# Substitutions in an antibody Fv against a Streptomyces protein

The target is an endonuclease VII domain-containing protein from Streptomyces.

Target sequence: MHLYKITPEQYSQLLEAQGGVCAICGRPPEERKRLAVDHCHSTHVVRALLCTACNLTVGRYERYHEAVAAYLAAYGSGNPLLKP

Starting Fv, each chain numbered sequentially: VH: DVQLQESGPSLVKPSQTLSLTCSVTGDSVTVRAWSWIRKFPGNRLEYMGYVLIFGGARYNPSLKSRISITRDTSKNQYYLDLNSVTTEDTATYYCANKMGSYWGQGTLVTVSA VL: DIVLTQSPATLSVTPGNSVSLSCRASQSVGNRLHWYQQKSHESPRLLIKYASTLQSGIPSRFRGRGRGTRFRLSINSVETEDFGMYFCQQDKTGLATFGGGTKLEIK

The predicted pose of the binder on its target:
Amino acid sequence: MHLYKITPEQYSQLLEAQGGVCAICGRPPEERKRLAVDHCHSTHVVRALLCTACNLTVGRYERYHEAVAAYLAAYGSGNPLLKP
Amino acid sequence: DVQLQESGPSLVKPSQTLSLTCSVTGDSVTVRAWSWIRKFPGNRLEYMGYVLIFGGARYNPSLKSRISITRDTSKNQYYLDLNSVTTEDTATYYCANKMGSYWGQGTLVTVSA
Amino acid sequence: DIVLTQSPATLSVTPGNSVSLSCRASQSVGNRLHWYQQKSHESPRLLIKYASTLQSGIPSRFRGRGRGTRFRLSINSVETEDFGMYFCQQDKTGLATFGGGTKLEIK
Repeated sequence: MHLYKITPEQYSQLLEAQGGVCAICGRPPEERKRLAVDHCHSTHVVRALLCTACNLTVGRYERYHEAVAAYLAAYGSGNPLLKP
Repeated sequence: DVQLQESGPSLVKPSQTLSLTCSVTGDSVTVRAWSWIRKFPGNRLEYMGYVLIFGGARYNPSLKSRISITRDTSKNQYYLDLNSVTTEDTATYYCANKMGSYWGQGTLVTVSA
Repeated sequence: DIVLTQSPATLSVTPGNSVSLSCRASQSVGNRLHWYQQKSHESPRLLIKYASTLQSGIPSRFRGRGRGTRFRLSINSVETEDFGMYFCQQDKTGLATFGGGTKLEIK
């Protein structure tokens, strides 16, 4: 039994708690779709219900957040090679 | 067994900030999305905004520059701040969970000079 | 913004008769349309969510139907406790919005 599988009842409980919207961005699911069950890739722990975009964003953030922080710190005021 | 109770002033002067508190019992404020709704004279309902389970908020665009919804997890409360009020902000204010299953009793706030 | 137009604005009915209330959305909301009742001096009460799901404790004489842009709330054999305001609400895009309401009143 995978730890990231939840029952329909558990899904409904999370959905009601979140107010019918993505836990992160607050947008409802896309047409005729349901919010995805987000889980930790390494532990398989279920976290919350997310829209597709936020689910992908969390995955990318978990993988790259330090590099993204460094990138923004380095180039937030522009690329130094492009200054006069 | 979730219960909500609004509190705050019943009279606010124009141009001031309207500040209301919703006290939550039966659940932690952190486990649900929570809303503020108001009813104007004439029975028109307006959804003002809500706070997500991780603390981000979404606001009615017509109120976006004037509204703030925040929460305090240690007091198990969430708040409405509405800046620069006018007499058109006179309404009964309700707190509720986002899905609308639990509502406070409502508190009438009158904006008058 | 999605505008919800409720009609009629006022509906007069003799108890025992059945009624149907309309909610029209300016663009599709899928099934994300919910119905509330509000009686005088009370808080709104959720009757139906997702167009047709009757909430616990709500009498079976209430029924919701619709999808997309056209929704109806039916009340079979109206009872005296049913008089009051009825609002539709959508939460399909951005922030939720309410319709203008229908007042159900005794003939």

All structures and binding outcomes here are predicted rather than measured.

## Mutant 1

The substitutions are heavy-chain valine 31 to isoleucine, tyrosine 50 to glycine and lysine 98 to aspartate, with light-chain lysine 92 to tyrosine. Tyr50 and Lys98 hydrogen-bond to the target backbone at Gly26 and Gly19; the others graze target Ala17 and Pro28.

With these changes, the Fv is predicted to bind far more loosely, so the starting design remains the reference. No reliable pose emerges, possibly because both hydrogen-bond donors are gone.

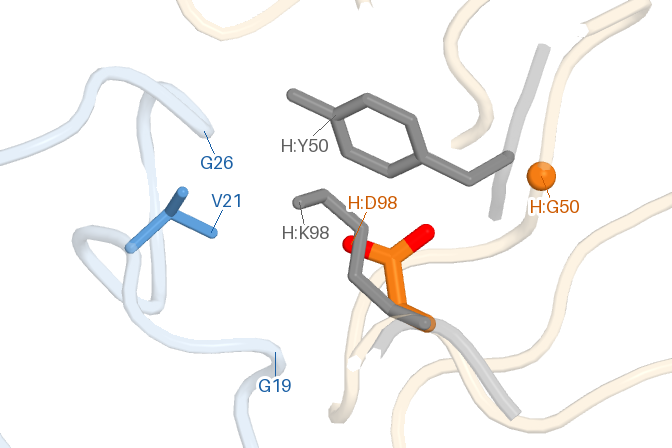
Heavy-chain lysine 98 to aspartate and tyrosine 50 to glycine (old side chains gray, new orange), with target Gly19, Val21 and Gly26 in blue. The close-ups each come from a single predicted structure, whose polar contacts are dashed; some don't hold up in repeat predictions, and the text doesn't count them.

## Mutant 2

Heavy-chain glycine 56 goes to valine and light-chain aspartate 91 to asparagine. Gly56 has no stable contact, while Asp91 brushes target Gly19 and Pro28.

Predicted effect on binding: improvement, making this the reference. Neither new residue steadily touches the target, suggesting an indirect gain. Heavy-chain Leu52 moves from target Gly26 to Val21, and light-chain Arg32 bonds to the backbone of target Pro29, although heavy-chain Tyr50 loses its hydrogen bond.

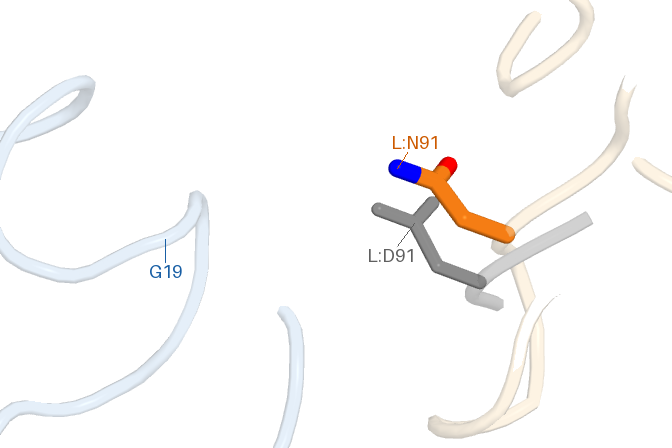
Light-chain aspartate 91 to asparagine, with target Gly19.

## Mutant 3

Heavy-chain valine 31 to proline, leucine 52 to arginine and tyrosine 102 to phenylalanine accompany light-chain asparagine 31 to histidine. Leu52 rests against target Val21; the others skim target Ala17, Glu16 and Glu31.

Should these be adopted, the target is expected to be held more weakly, so the reference stands. Arg52 bonds to the target backbone at Ala23 and Ile24, but neighboring heavy-chain Ile53 and Phe54 lose their packing, which may outweigh the new bonds.

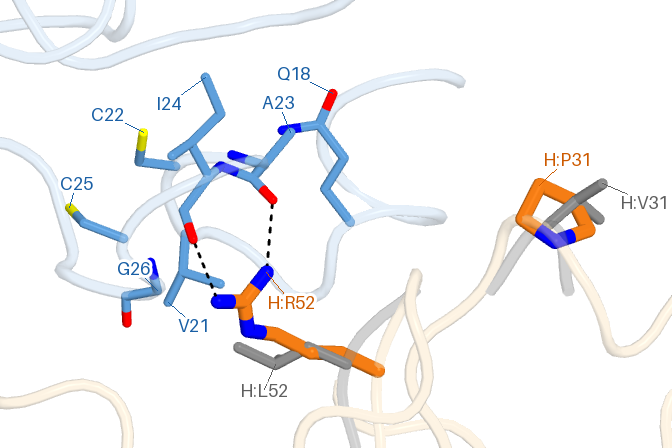
Heavy-chain leucine 52 to arginine and valine 31 to proline, with target Gln18 and Val21 through Gly26.

## Mutant 4

This mutant combines heavy-chain leucine 52 to isoleucine and phenylalanine 54 to alanine with light-chain tyrosine 50 to tryptophan and threonine 93 to aspartate. Leu52 and Phe54 lie against target Val21 and Ala23, Tyr50 grazes target Leu15 and Gly20, and Thr93 has no stable partner.

Once these are adopted, the Fv is predicted to bind more tightly, and it becomes the reference. Ile52 meets target Ile24 and Gly26, Trp50 covers target Leu15, and heavy-chain Tyr50 regains its hydrogen bond. Better hydrophobic fit is plausible, though no single substitution can be credited.

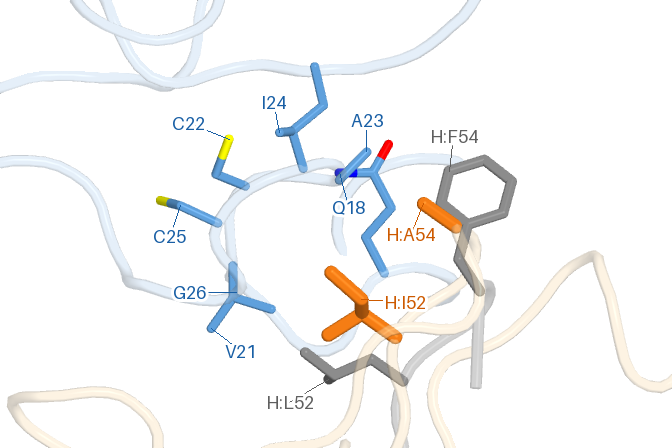
Heavy-chain leucine 52 to isoleucine and phenylalanine 54 to alanine, with target Gln18 and Val21 through Gly26.

## Mutant 5

Heavy-chain lysine 98 goes to threonine and light-chain aspartate 93 to glutamate. Lys98, in CDR-H3, lies across target Gly19 and Val21; Asp93 brushes target Arg27 and Pro28.

Computed effect of the pair: impairment, and neither is kept. Thr98 retains only the Gly19 contact, probably being too short to reach Val21, while Glu93 stays peripheral.

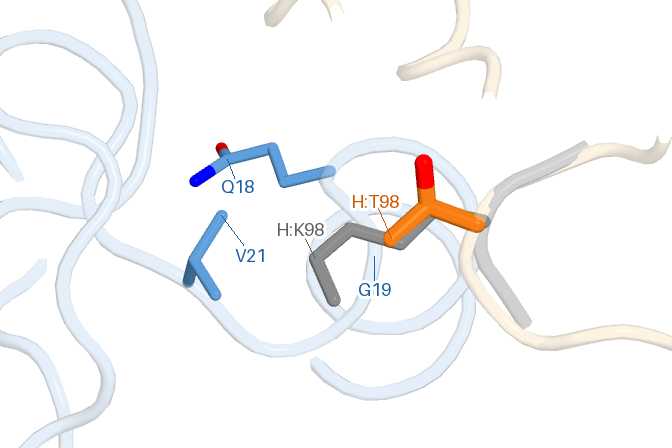
Heavy-chain lysine 98 to threonine, with target Gln18, Gly19 and Val21.

## Mutant 6

The substitutions are heavy-chain alanine 54 to serine and light-chain glycine 94 to leucine. Ala54 lightly touches target Ala23, and Gly94 skims target Val21 and Pro28.

Should both be adopted, the target is predicted to be held about equally tightly, so the reference stays. Ser54 bonds to the target backbone at Ala23 and Ile24, and Leu94 leans on target Arg27. Heavy-chain Arg58 leaves target Gly26 for Cys25. The contacts do not explain why these additions bring no benefit.

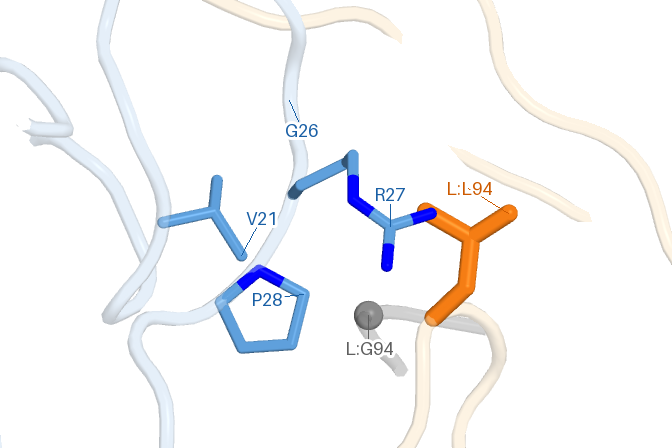
Light-chain glycine 94 to leucine, with target Val21, Gly26, Arg27 and Pro28.

## Mutant 7

Heavy-chain lysine 98 to glycine removes the side chain spanning target Gly19 and Val21.

With glycine in place, the Fv is modelled to bind more loosely, so lysine stays. Gly98 only grazes Gly19, and backbone bonds gained elsewhere do not compensate. This lone substitution suggests that the lysine's packing matters.

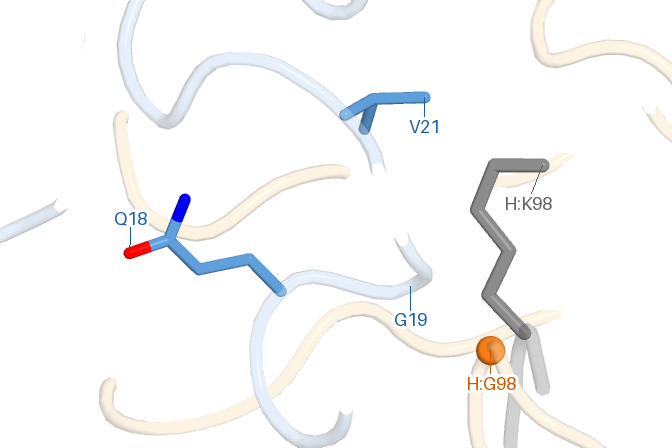
Heavy-chain lysine 98 to glycine, with target Gln18, Gly19 and Val21.

## Mutant 8

Heavy-chain alanine 33 to leucine joins light-chain serine 28 to alanine, arginine 32 to aspartate and lysine 92 to glycine. Ala33 bonds backbone to backbone with target Ala17 and nestles against target Gln18. Arg32 rests on target Pro28; the others make glancing contacts.

Predicted effect on binding: severe impairment, and the set is dropped. There is no dependable pose to inspect. Leucine may crowd the end of the target helix, and aspartate may repel target Glu30 and Glu31.

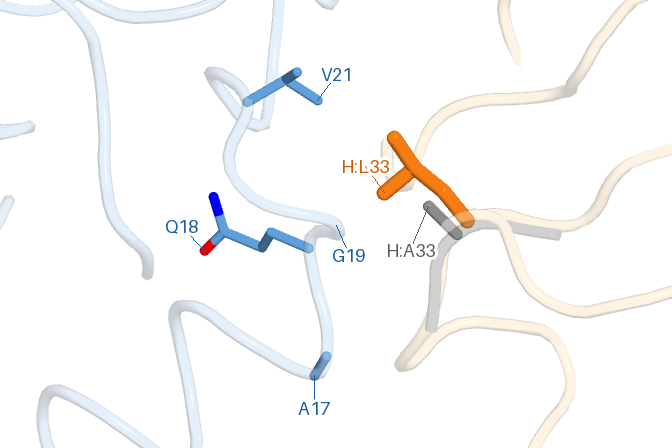
Heavy-chain alanine 33 to leucine, with target Ala17, Gln18, Gly19 and Val21.

## Mutant 9

Heavy-chain tyrosine 50 goes to glycine and light-chain lysine 49 to proline. Tyr50 bonds to the backbone of target Gly26, and framework Lys49 forms a salt bridge with target Glu16.

Should these be adopted, a weaker hold is expected, so the reference is unchanged. Neither replacement keeps a stable contact, and either lost interaction could be responsible.

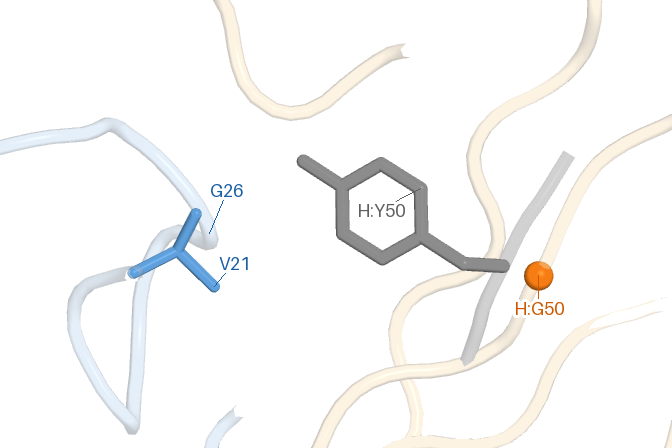
Heavy-chain tyrosine 50 to glycine, with target Val21 and Gly26.

## Mutant 10

Heavy-chain valine 31 to alanine, alanine 33 to histidine and methionine 99 to glutamine come with light-chain lysine 49 to serine. The heavy-chain residues line target Glu16 through Gly19, and Lys49 pairs with Glu16.

Once these are made, the Fv is predicted to bind much more loosely, and none is retained. His33 and Gln99 keep the old contacts, but the Lys49 salt bridge goes and the pose shifts, separating heavy-chain Tyr50 and Ile52 from target Gly26. Histidine's bulk may contribute.

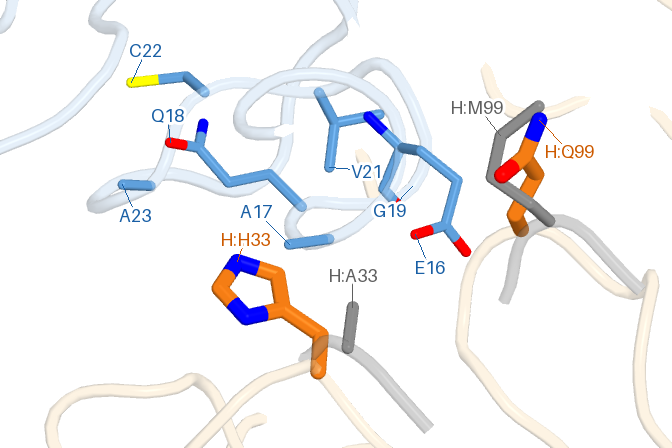
Heavy-chain alanine 33 to histidine and methionine 99 to glutamine, with target Glu16 through Gly19 and Val21 through Ala23.

## Mutant 11

Heavy-chain valine 29 to lysine changes a CDR-H1 residue with no stable target contact.

Computed effect on binding: improvement, and this becomes the reference. Lys29 only brushes target Ala17, so it probably acts by adjusting the loop. Heavy-chain Arg32 gains a backbone bond with Ala17, and light-chain Arg32 gains one with target Glu30, though heavy-chain Ala33 and Ile53 lose packing.

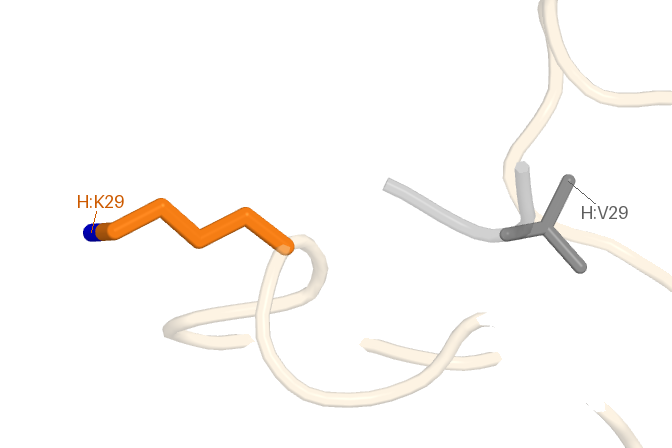
Heavy-chain valine 29 to lysine, with the old binder laid onto the new pose and no target residue near enough to draw.

## Mutant 12

Heavy-chain lysine 29 goes to arginine and alanine 33 to valine. Lys29 grazes target Ala17, with which Ala33 shares a backbone hydrogen bond.

Should both be adopted, the target is predicted to be held more weakly, so neither carries forward. Val33 presses against target Gln18 but loses the backbone bond, and heavy-chain Lys98 leaves target Val21. Position 33 again seems short of room.

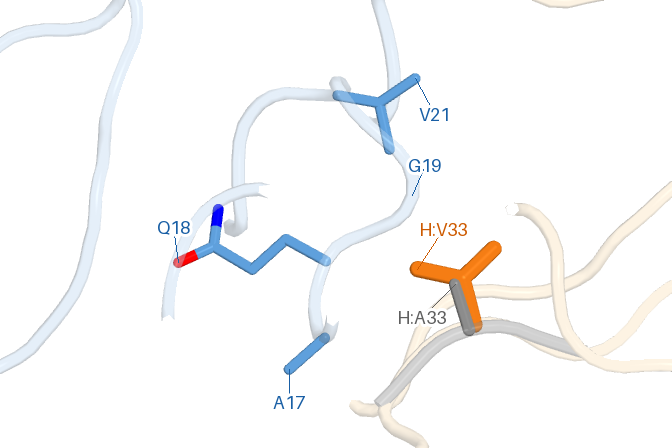
Heavy-chain alanine 33 to valine, with target Ala17, Gln18, Gly19 and Val21.

## Mutant 13

Heavy-chain isoleucine 52 to methionine, valine 56 to tyrosine and arginine 58 to glutamine accompany light-chain tryptophan 50 to phenylalanine. Ile52 contacts target Ala23, Ile24 and Gly26, and Val56 skims target Ile24 and Cys25. Arg58 sits near target Arg27, and Trp50 covers target Leu15.

With this set, the Fv is modelled to bind far more loosely, and the reference holds. Met52 and Tyr56 both lie against the target loop, and Gln58 removes a like-charge pairing, but Phe50 loses Leu15. That loss may contribute.

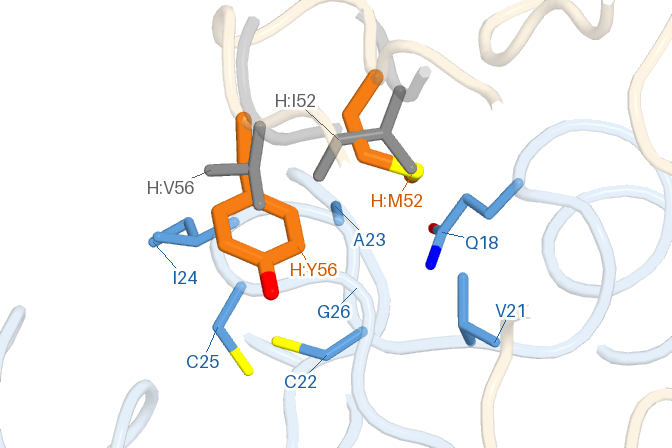
Heavy-chain isoleucine 52 to methionine and valine 56 to tyrosine, with target Gln18 and Val21 through Gly26.

## Mutant 14

The substitutions are heavy-chain alanine 54 to valine, arginine 58 to aspartate and lysine 98 to tryptophan, with light-chain tryptophan 50 to lysine. Ala54 borders target Ala23 and Ile24, and Arg58 is near target Arg27. Lys98 spans target Gly19 and Val21, while Trp50 covers target Leu15.

Predicted effect on binding: large impairment, so nothing is kept. Trp98 contacts target Glu16, Gly19 and Gly20, and Lys50 bonds to target Ser12 and Glu16. These gains apparently cannot replace their lost hydrophobic contacts, or those of heavy-chain Ile52 with target Ile24 and Gly26.

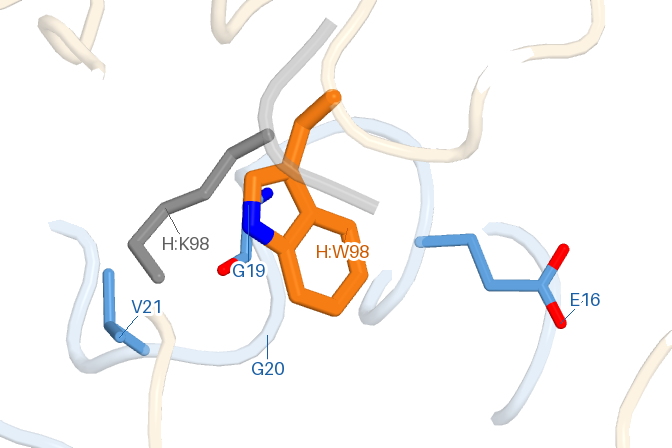
Heavy-chain lysine 98 to tryptophan, with target Glu16, Gly19, Gly20 and Val21.

## Mutant 15

Heavy-chain lysine 98 to asparagine puts an amide where the lysine meets target Gly19 and Val21.

Should it be adopted, a weaker hold is predicted, so lysine remains. Like threonine, Asn98 keeps Gly19 but misses Val21, again pointing to reach, though charge may also matter.

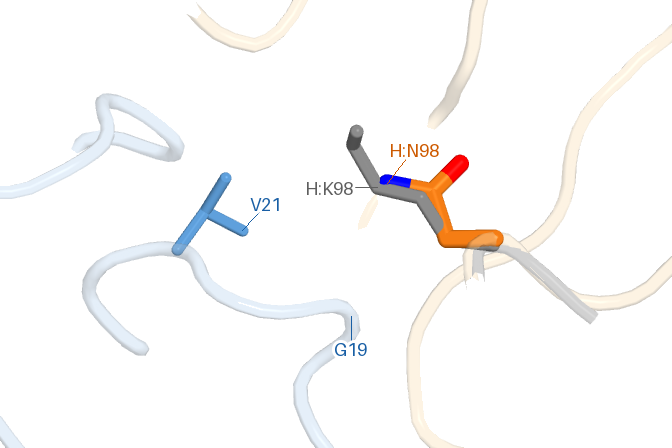
Heavy-chain lysine 98 to asparagine, with target Gly19 and Val21.

## Mutant 16

Heavy-chain tyrosine 50 goes to arginine and light-chain aspartate 93 to glutamate. Tyr50 bonds to the backbone of target Gly26, and Asp93 grazes target Pro28.

Once both are made, the Fv is expected to bind far more loosely, leaving the reference in place. Arg50 preserves the hydrogen bond, so that bond alone seems insufficient. Its charge may sit poorly near target Arg27, but Glu93 could also contribute.

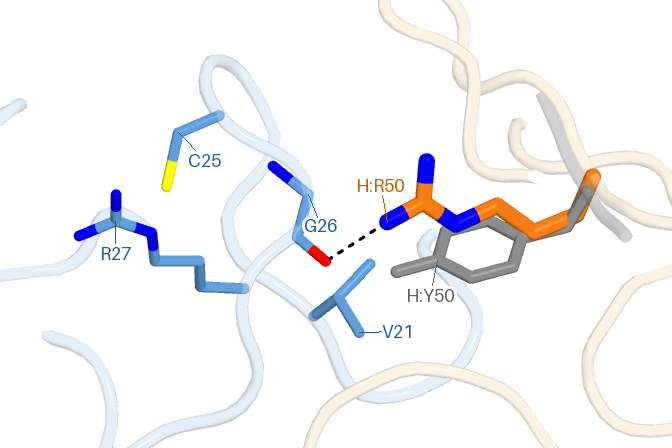
Heavy-chain tyrosine 50 to arginine, with target Val21, Cys25, Gly26 and Arg27.

## Mutant 17

Heavy-chain arginine 32 to proline, alanine 54 to phenylalanine and lysine 98 to proline join light-chain tryptophan 50 to tyrosine. Arg32 shares a backbone bond with target Ala17, and Ala54 brushes target Ala23 and Ile24. Lys98 rests on target Gly19 and Val21, and Trp50 on target Leu15.

Computed effect on binding: severe impairment, and the reference stands. Pro32 loses the backbone bond, Pro98 has no stable contact, Tyr50 misses Leu15 and Phe54 adds little. The losses probably compound.

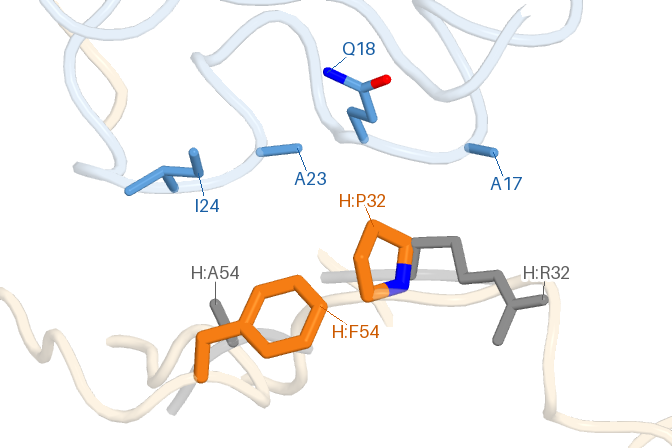
Heavy-chain arginine 32 to proline and alanine 54 to phenylalanine, with target Ala17, Gln18, Ala23 and Ile24.

## What the predictions favor

The best design is mutant 11, which also carries the substitutions of mutants 2 and 4. It is predicted to bind far better than the start, with moderate confidence in its interface.

Final sequence: VH: DVQLQESGPSLVKPSQTLSLTCSVTGDSKTVRAWSWIRKFPGNRLEYMGYVIIAGVARYNPSLKSRISITRDTSKNQYYLDLNSVTTEDTATYYCANKMGSYWGQGTLVTVSA VL: DIVLTQSPATLSVTPGNSVSLSCRASQSVGNRLHWYQQKSHESPRLLIKWASTLQSGIPSRFRGRGRGTRFRLSINSVETEDFGMYFCQQNKDGLATFGGGTKLEIK

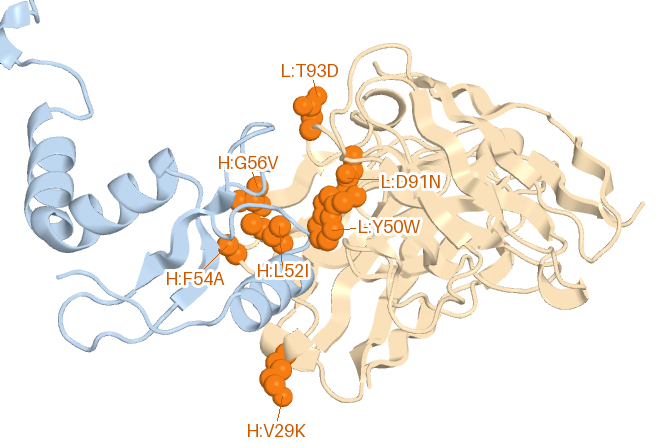
The whole final complex, target pale blue and binder pale orange, with side chains that differ from the start as orange spheres.

At the target helix, the predictions favor light-chain Trp50 as a broad aromatic cover for Leu15, with light-chain Lys49 and heavy-chain Met99 against target Glu16. Heavy-chain Arg32 and a small Ala33 supply backbone bonds to target Ala17.

Along the target loop, they favor a long heavy-chain Lys98 across Gly19 and Val21, a branched hydrophobic heavy-chain Ile52 against Ala23, Ile24 and Gly26, and a neutral donor, heavy-chain Tyr50, at Gly26. Light-chain Arg32 bonds to the target backbone at Pro29 and Glu30.

They most clearly disfavor shortening heavy-chain Lys98. Combined substitutions also argue against enlarging heavy-chain Ala33, replacing heavy-chain Tyr50 or light-chain Trp50, and giving up hydrophobic packing for extra polar contacts.